Designing a nanobody against an HTH asnC-type domain-containing protein

Target, an HTH asnC-type domain-containing protein: MGLSEAAVRQRVQKLLDQGVMQIVAVTDPLTVGFRRQAMVGINVEGDLDPVADALTAMAECEYVVMTAGSFDLMVEIVCEDDDHLLDVINKRIRTLPGVRSTESFVYLKLKKQTYMWGTR

Starting nanobody, numbered sequentially along the chain: QVQLVESGGGLVQAGGSLRLSCAASGFTSPIDVMAWYRQAPGKEREWVAAIFTSGGTIKYADSVKGRFTISRDNAKNTVYLQMNSLKPEDTAVYYCYVLSDGIYWGQGTQVTVSA

Here is the predicted structure of the unmutated complex.
């Protein structure tokens, strides 16, 4: 005994309409050609905001965070391969006016990632 | 094609002034940063002054604050570096830098400050 396709579709649509459910597409970076991820800690001379704004404009930057600690900014980058990663860090991030130093933390294995930041 | 044309370099006595200009043309993507870098013999290229076009914010390296002024002419898409109170330590090749869909460098203009 089972539900018809139409009944299933109607039940799914009702949950979506009520805000009980959300359908999202999540891709594995390795499957879609992104083979390298890294967190980059950045120290900046003076005002952070202009440097942070320039980083947010870069397609490779997944998020940009102003921090209190050993680094002024932390950015997560996603790249196709090691050559792309090297280019982004050495040629683009390190050459931004005001960047004093960077430290890179290349991801080896992602153990957990959540997409529900703002929920309790 | 993208072009960056620098001018205004030369030889000047310590305490003197120079004004560099860089005319940018051929960009089809938004320009995010316009800046000046310099490279002294035997040293790595270092940033000097920058305009971040989003928000119009200006930054200076500590070594040039109060002596150098960066400005731009939006109508001409040109960035300037007014260099005052020049020191022998300011001797370098000065490069125009533009960040847009990639990084673009000018050919450089020599600034020499004699003691």

All structures and binding outcomes here are computed predictions, not measurements.

Design 1. The starting nanobody is the reference. Its V33, in CDR1, rests against target P97, while F52, in CDR2, covers target P50, V51, A54 and P97. How would binding shift with V33I/F52L? Prediction: it would likely weaken. The variant has no reliable docked position. Leucine may cover less of this nonpolar patch than a flat ring does, though the larger isoleucine could also be responsible.

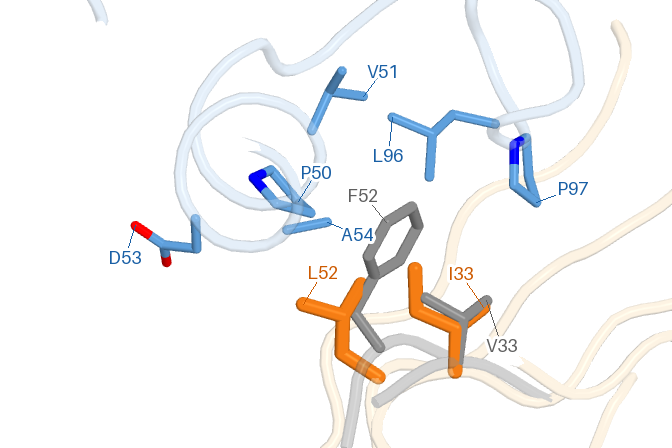
V33I/F52L overlaid on the reference pose near target P50, V51, A54 and P97, with old side chains gray, new ones orange and target residues blue. Here and below, any dashes link polar atoms that lie close in one sampled model; the text goes by what most predictions agree on, which may be fewer bonds.

Design 2. In the binder's CDR3, Y97 lies against the target's P97, and I103 against target R92. Is Y97F/I103D likely to hurt the interaction? Prediction: yes, it likely does. No dependable complex emerges. Aspartate might seem a natural partner for arginine, but it gives up nonpolar contact, and the simultaneous loss of the tyrosine hydroxyl leaves the cause open.

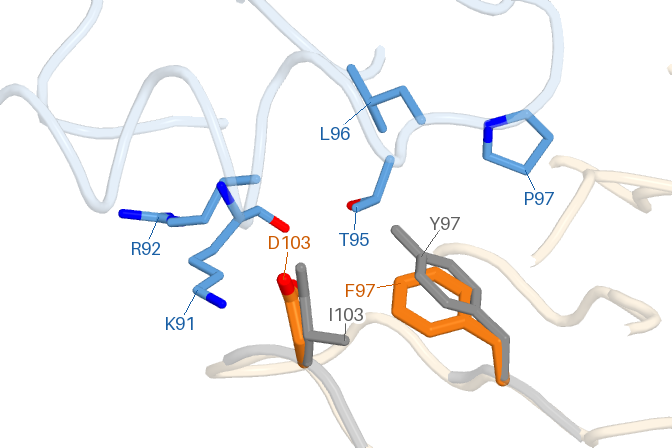
Y97F/I103D overlaid on the reference pose beside target R92, T95 and P97.

Design 3. Binder F52 spans the patch around target V51, whereas I58, also in CDR2, makes no steady contact. Does F52H/I58T bind more tightly or more loosely than the reference? Prediction: more loosely. Its placement is uncertain. Histidine keeps a ring, but a smaller, polar one that plausibly suits proline, valine and alanine less well.

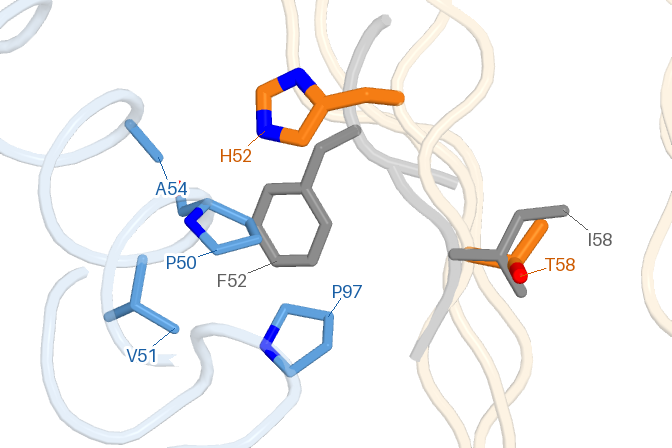
F52H/I58T overlaid on the reference pose near target P50, V51, A54 and P97.

Design 4. Binder V33 meets target P97, and binder I103 meets target R92. Does V33R/I103L compromise binding? Prediction: yes, binding is compromised. The model cannot settle on a complex. A long, charged arginine seems a poor match for a proline ring, although the changed branching at 103 may matter too.

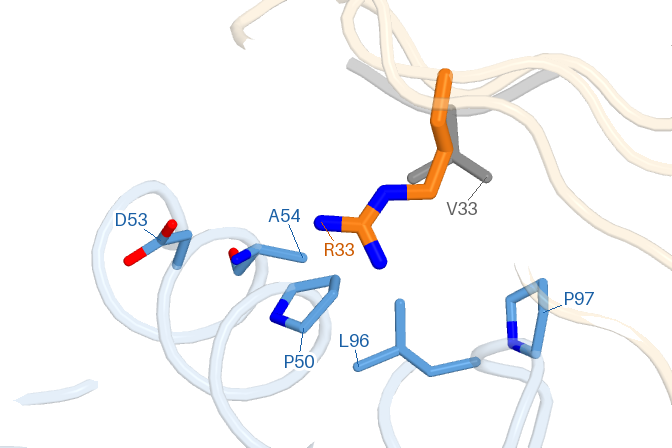
V33R overlaid on the reference pose near target A54, L96 and P97.

Design 5. Alongside F52 in CDR2, binder K59 hydrogen-bonds to the backbone of target E45 and D47 and leans on P50 and V51. Is complex formation favored or disfavored by F52T/K59Y? Prediction: disfavored. No convincing arrangement appears. Threonine offers far less nonpolar surface than phenylalanine, and tyrosine probably cannot reproduce lysine's bonds to this acidic loop.

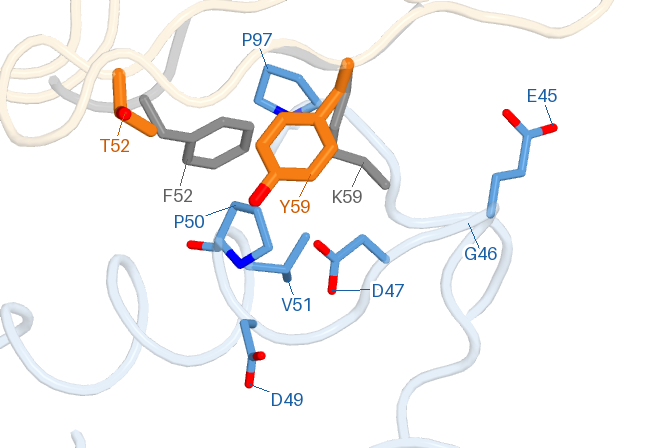
F52T/K59Y overlaid on the reference pose near target E45, D47, P50 and V51.

Design 6. Binder A50, in CDR2, and binder Y97 both touch target P97. Would A50M/Y97H be worth keeping? Prediction: no, binding declines. The docking is unresolved. Methionine may overfill the space that alanine leaves for the proline, while histidine shortens the ring's reach.

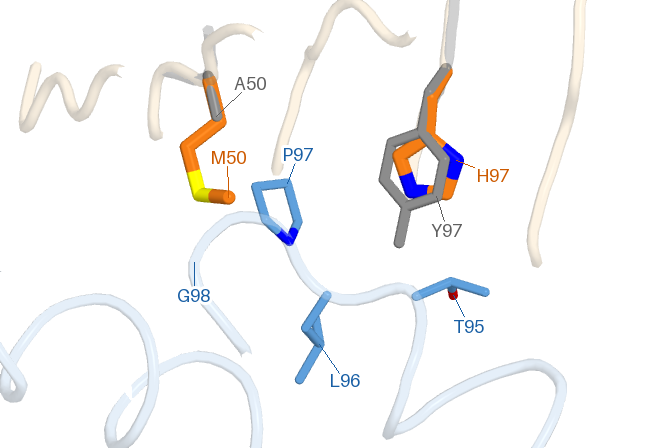
A50M/Y97H overlaid on the reference pose beside target T95, L96, P97 and G98.

Design 7. Binder A35, in CDR1, only grazes target P97, which binder Y97 contacts more fully. What would A35T/Y97F do to binding? Prediction: it would probably weaken it. The binder finds no trustworthy position. This second setback with Y97F suggests a role for the hydroxyl, but neither design isolates it.

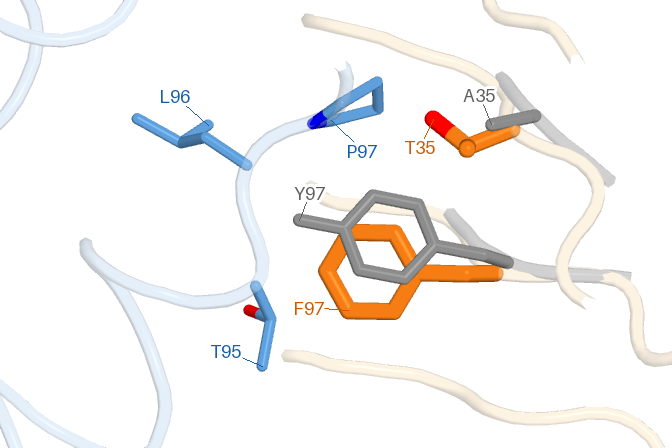
A35T/Y97F overlaid on the reference pose beside target T95, L96 and P97.

Design 8. Binder A50 and Y97 flank the target's P97. Is A50I/Y97Q likely to harm the interaction? Prediction: yes, it probably suffers. There is no firm pose to inspect. Like methionine, isoleucine adds bulk where room may be scarce, and glutamine removes the aromatic face that met the proline.

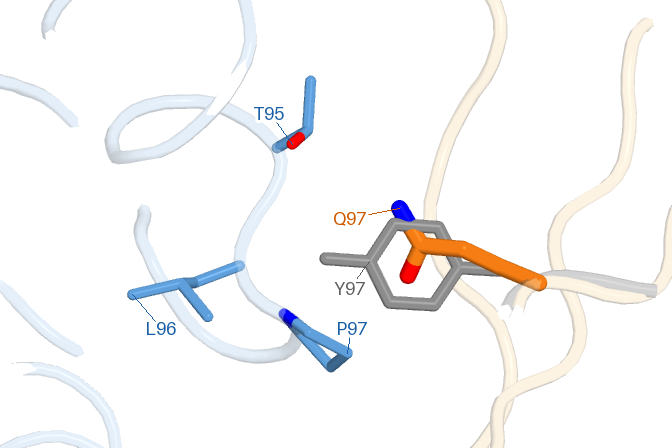
Y97Q overlaid on the reference pose beside target T95, L96 and P97.

Design 9. Binder K59 bonds to the backbone of target E45 and D47, and binder Y97 sits against target P97. Is K59R/Y97W a tighter or looser binder than the reference? Prediction: looser. The complex is poorly defined. Charge and aromaticity are both preserved, so the larger size or different geometry of either side chain may be the problem.

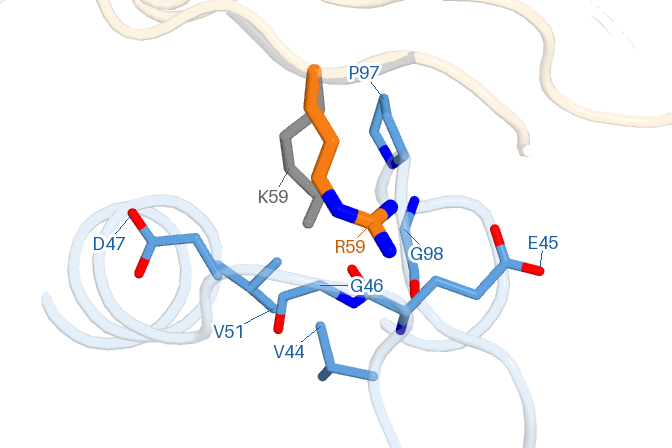
K59R overlaid on the reference pose near target E45, G46, D47 and V51.

Design 10. The same binder pair, K59 at the target's E45 loop and Y97 at its P97, now becomes K59P/Y97R. Is binding compromised? Prediction: yes, it is. No binding mode stands out. Proline cannot donate lysine's hydrogen bonds and may distort the binder's backbone, while arginine brings charge to a nonpolar contact.

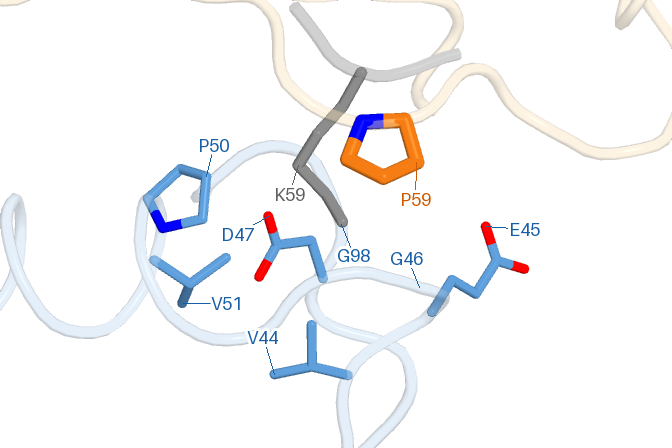
K59P overlaid on the reference pose near target E45, D47, P50 and V51.

Design 11. Binder F52 covers the patch around target V51, and L99, in CDR3, just brushes target L96. Does F52L/L99I favor or disfavor the complex? Prediction: it disfavors it. The pose is again doubtful. Leucine at 52 has now fared poorly with different partners, hinting that being hydrophobic is not enough there.

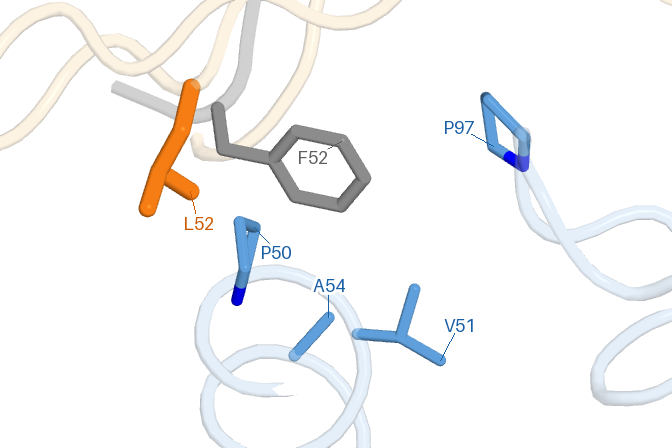
F52L overlaid on the reference pose near target P50, V51, A54 and P97.

Design 12. Binder D32, in CDR1, lies at the edge of target A57, and binder Y97 rests on target P97. Is D32E/Y97V worth adopting? Prediction: no, binding falls off. The model gives no secure placement. Glutamate keeps a charge beside a nonpolar residue, and valine is probably too short to stand in for tyrosine.

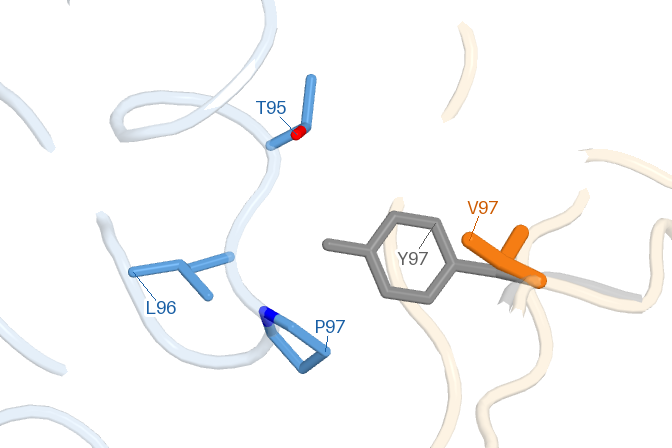
Y97V overlaid on the reference pose beside target T95, L96 and P97.

Design 13. In the binder's CDR3, L99 skims target L96 and I103 lies against target R92. How would binding shift with L99N/I103V? Prediction: it would probably strengthen greatly. V103 keeps the R92 contact, while N99 only grazes R92 and L96. Elsewhere, the backbone of binder S100 gains a hydrogen bond to R92, and binder D62 no longer sits close to the like-charged target E45. The pair may let CDR3 settle better against the target's helix, though neither substitution can be credited alone. This design becomes the reference.

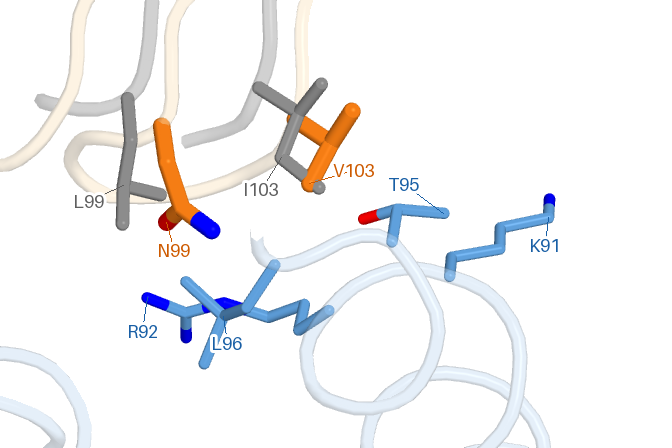
L99N/I103V beside target K91, R92, T95 and L96.

Design 14. Binder A35 is in marginal contact with target P97, and binder F52 still covers P50, V51, A54 and P97. Is A35S/F52Y likely to hurt the interaction? Prediction: yes, severely. The complex loses its defined pose. Each substitution adds just a hydroxyl, which can be costly in a nonpolar setting without a hydrogen-bond partner.

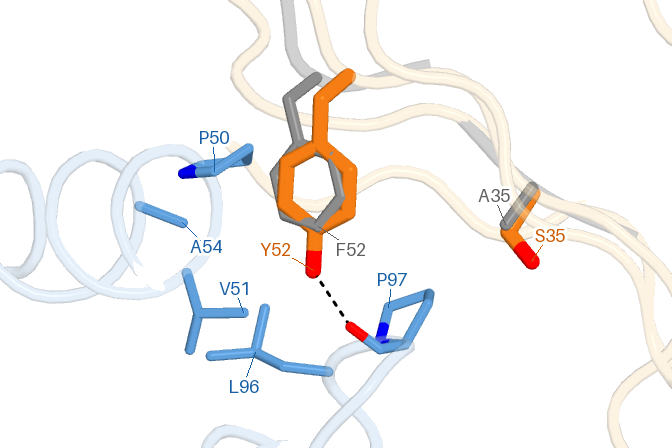
A35S/F52Y near target P50, V51, A54 and P97.

Design 15. In this reference, binder Y97 touches target T95 and P97 and hydrogen-bonds to both the backbone and side chain of T95. Binder F52 holds its usual patch. Does F52G/Y97F bind more tightly or more loosely? Prediction: far more loosely. No credible docking remains. Glycine strips away the ring at 52 and phenylalanine lacks the hydroxyl for bonding to T95, so either loss could explain it.

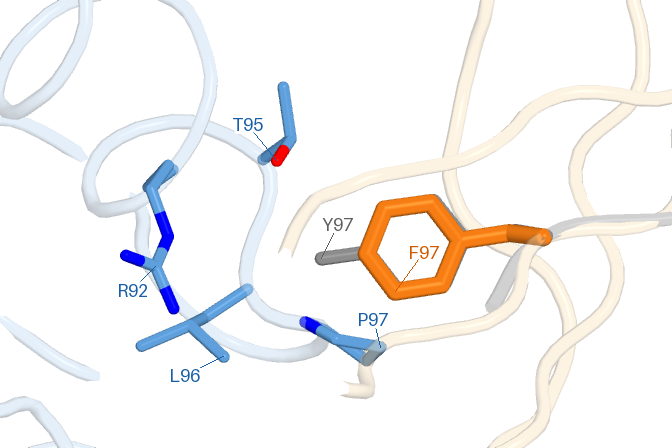
Y97F overlaid on the reference pose beside target R92, T95 and P97.

Design 16. Binder D32 makes glancing contact with target A57, as does G102, in CDR3, with target R92. Does D32L/G102A compromise binding? Prediction: it doesn't; it strengthens it. L32 now nestles against A57, A102 still only brushes R92, and binder N99 gains hydrogen bonds to the backbone and side chain of R92. Leucine plausibly suits alanine's methyl group better than an acid does, and replacing glycine may steady CDR3, but their shares cannot be separated. Both carry forward into the new reference.

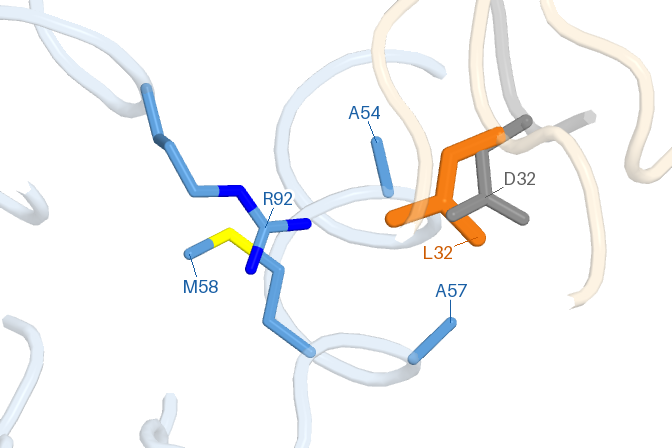
D32L beside target A54, A57 and M58.

Design 17. Binder V33 rests on target P97, and binder A102 sits at the fringe of target R92. Is complex formation favored or disfavored by V33F/A102Y? Prediction: strongly disfavored. The binder's position becomes uncertain. Both substitutions put a large ring in place of a small side chain, so crowding is a reasonable guess.

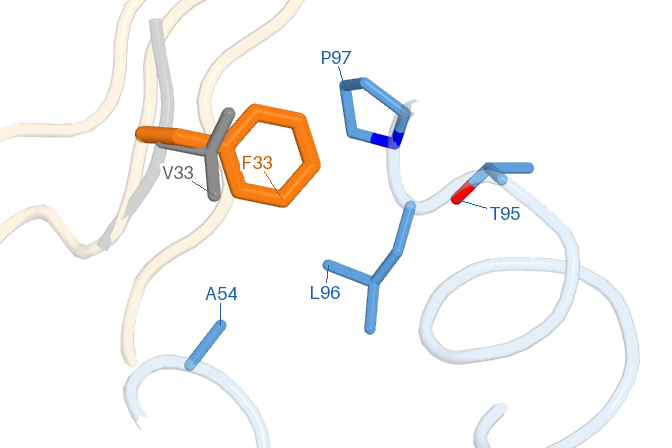
V33F beside target A54, T95, L96 and P97.

Design 18. Binder F52 lies across the patch around target V51, and binder N99 hydrogen-bonds to target R92. Would F52H/N99L be worth keeping? Prediction: no, binding declines sharply. No well-defined complex results. Restoring leucine removes the amide that bonded to R92, and histidine again makes position 52 more polar. Both may contribute.

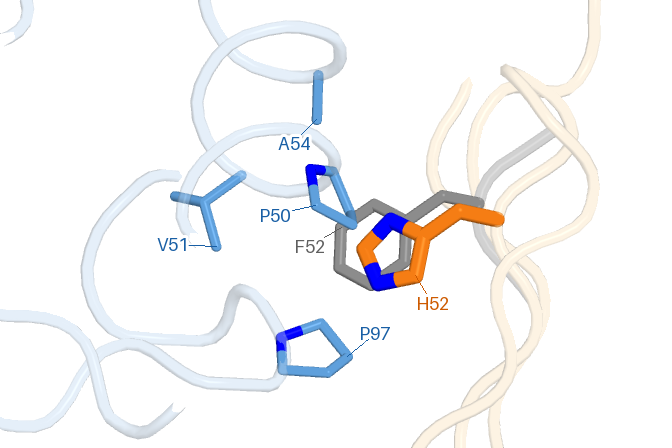
F52H near target P50, V51, A54 and P97.

Design 19. Binder V33 contacts target P97, and binder V103 contacts target R92. How would binding respond to V33Y/V103E? Prediction: it would likely weaken greatly. The pose is unreliable. Every larger residue tried at 33 has been part of a setback, as have both acids at 103, suggesting that these sites prefer compact, nonpolar side chains.

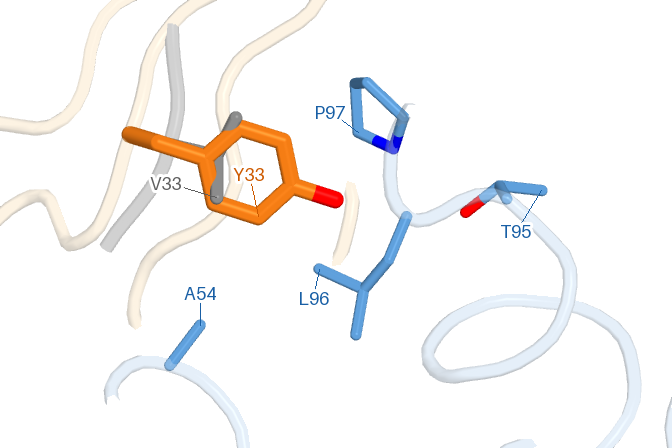
V33Y overlaid on the reference pose beside target A54, L96 and P97.

The best overall is design 16, which carries D32L/L99N/G102A/I103V. It has a confidently modelled interface and is predicted to bind far better than the starting nanobody.

Final sequence: QVQLVESGGGLVQAGGSLRLSCAASGFTSPILVMAWYRQAPGKEREWVAAIFTSGGTIKYADSVKGRFTISRDNAKNTVYLQMNSLKPEDTAVYYCYVNSDAVYWGQGTQVTVSA

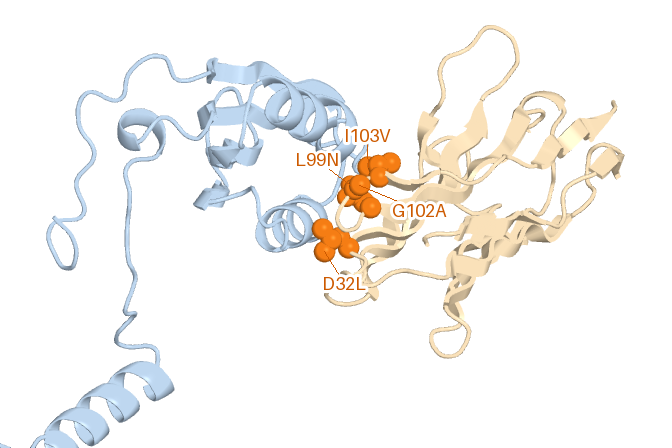
The whole final complex, with the target pale blue, the binder pale orange and side chains that differ from the start as orange spheres.

What does this target want from a binder? The predictions favor a close nonpolar fit around target P97 and the helix bearing P50, V51 and A54. Binder F52 bridges the two with its ring, small V33 and A50 meet P97, and T57 touches P50. Framework W47 lies against target E45, P97 and G98, and a nonpolar L32 extends the contact to target A57.

Around that core, the predictions favor well-placed hydrogen bonds: binder K59 to the backbone of target E45 and D47, framework Y37 to the backbone of T95, and binder Y97 to the backbone and side chain of T95. Target R92 appears best served by a polar N99, the backbone of S100 and a compact V103, with a small A102 nearby.

They argue against replacing binder F52, K59 or Y97, even with similar residues, against added bulk at 33, 35 or 50, and against a large ring at 102 or an acid at 103. Since every design changes two residues at once, these are patterns across pairs, and the effect of any single substitution remains an inference.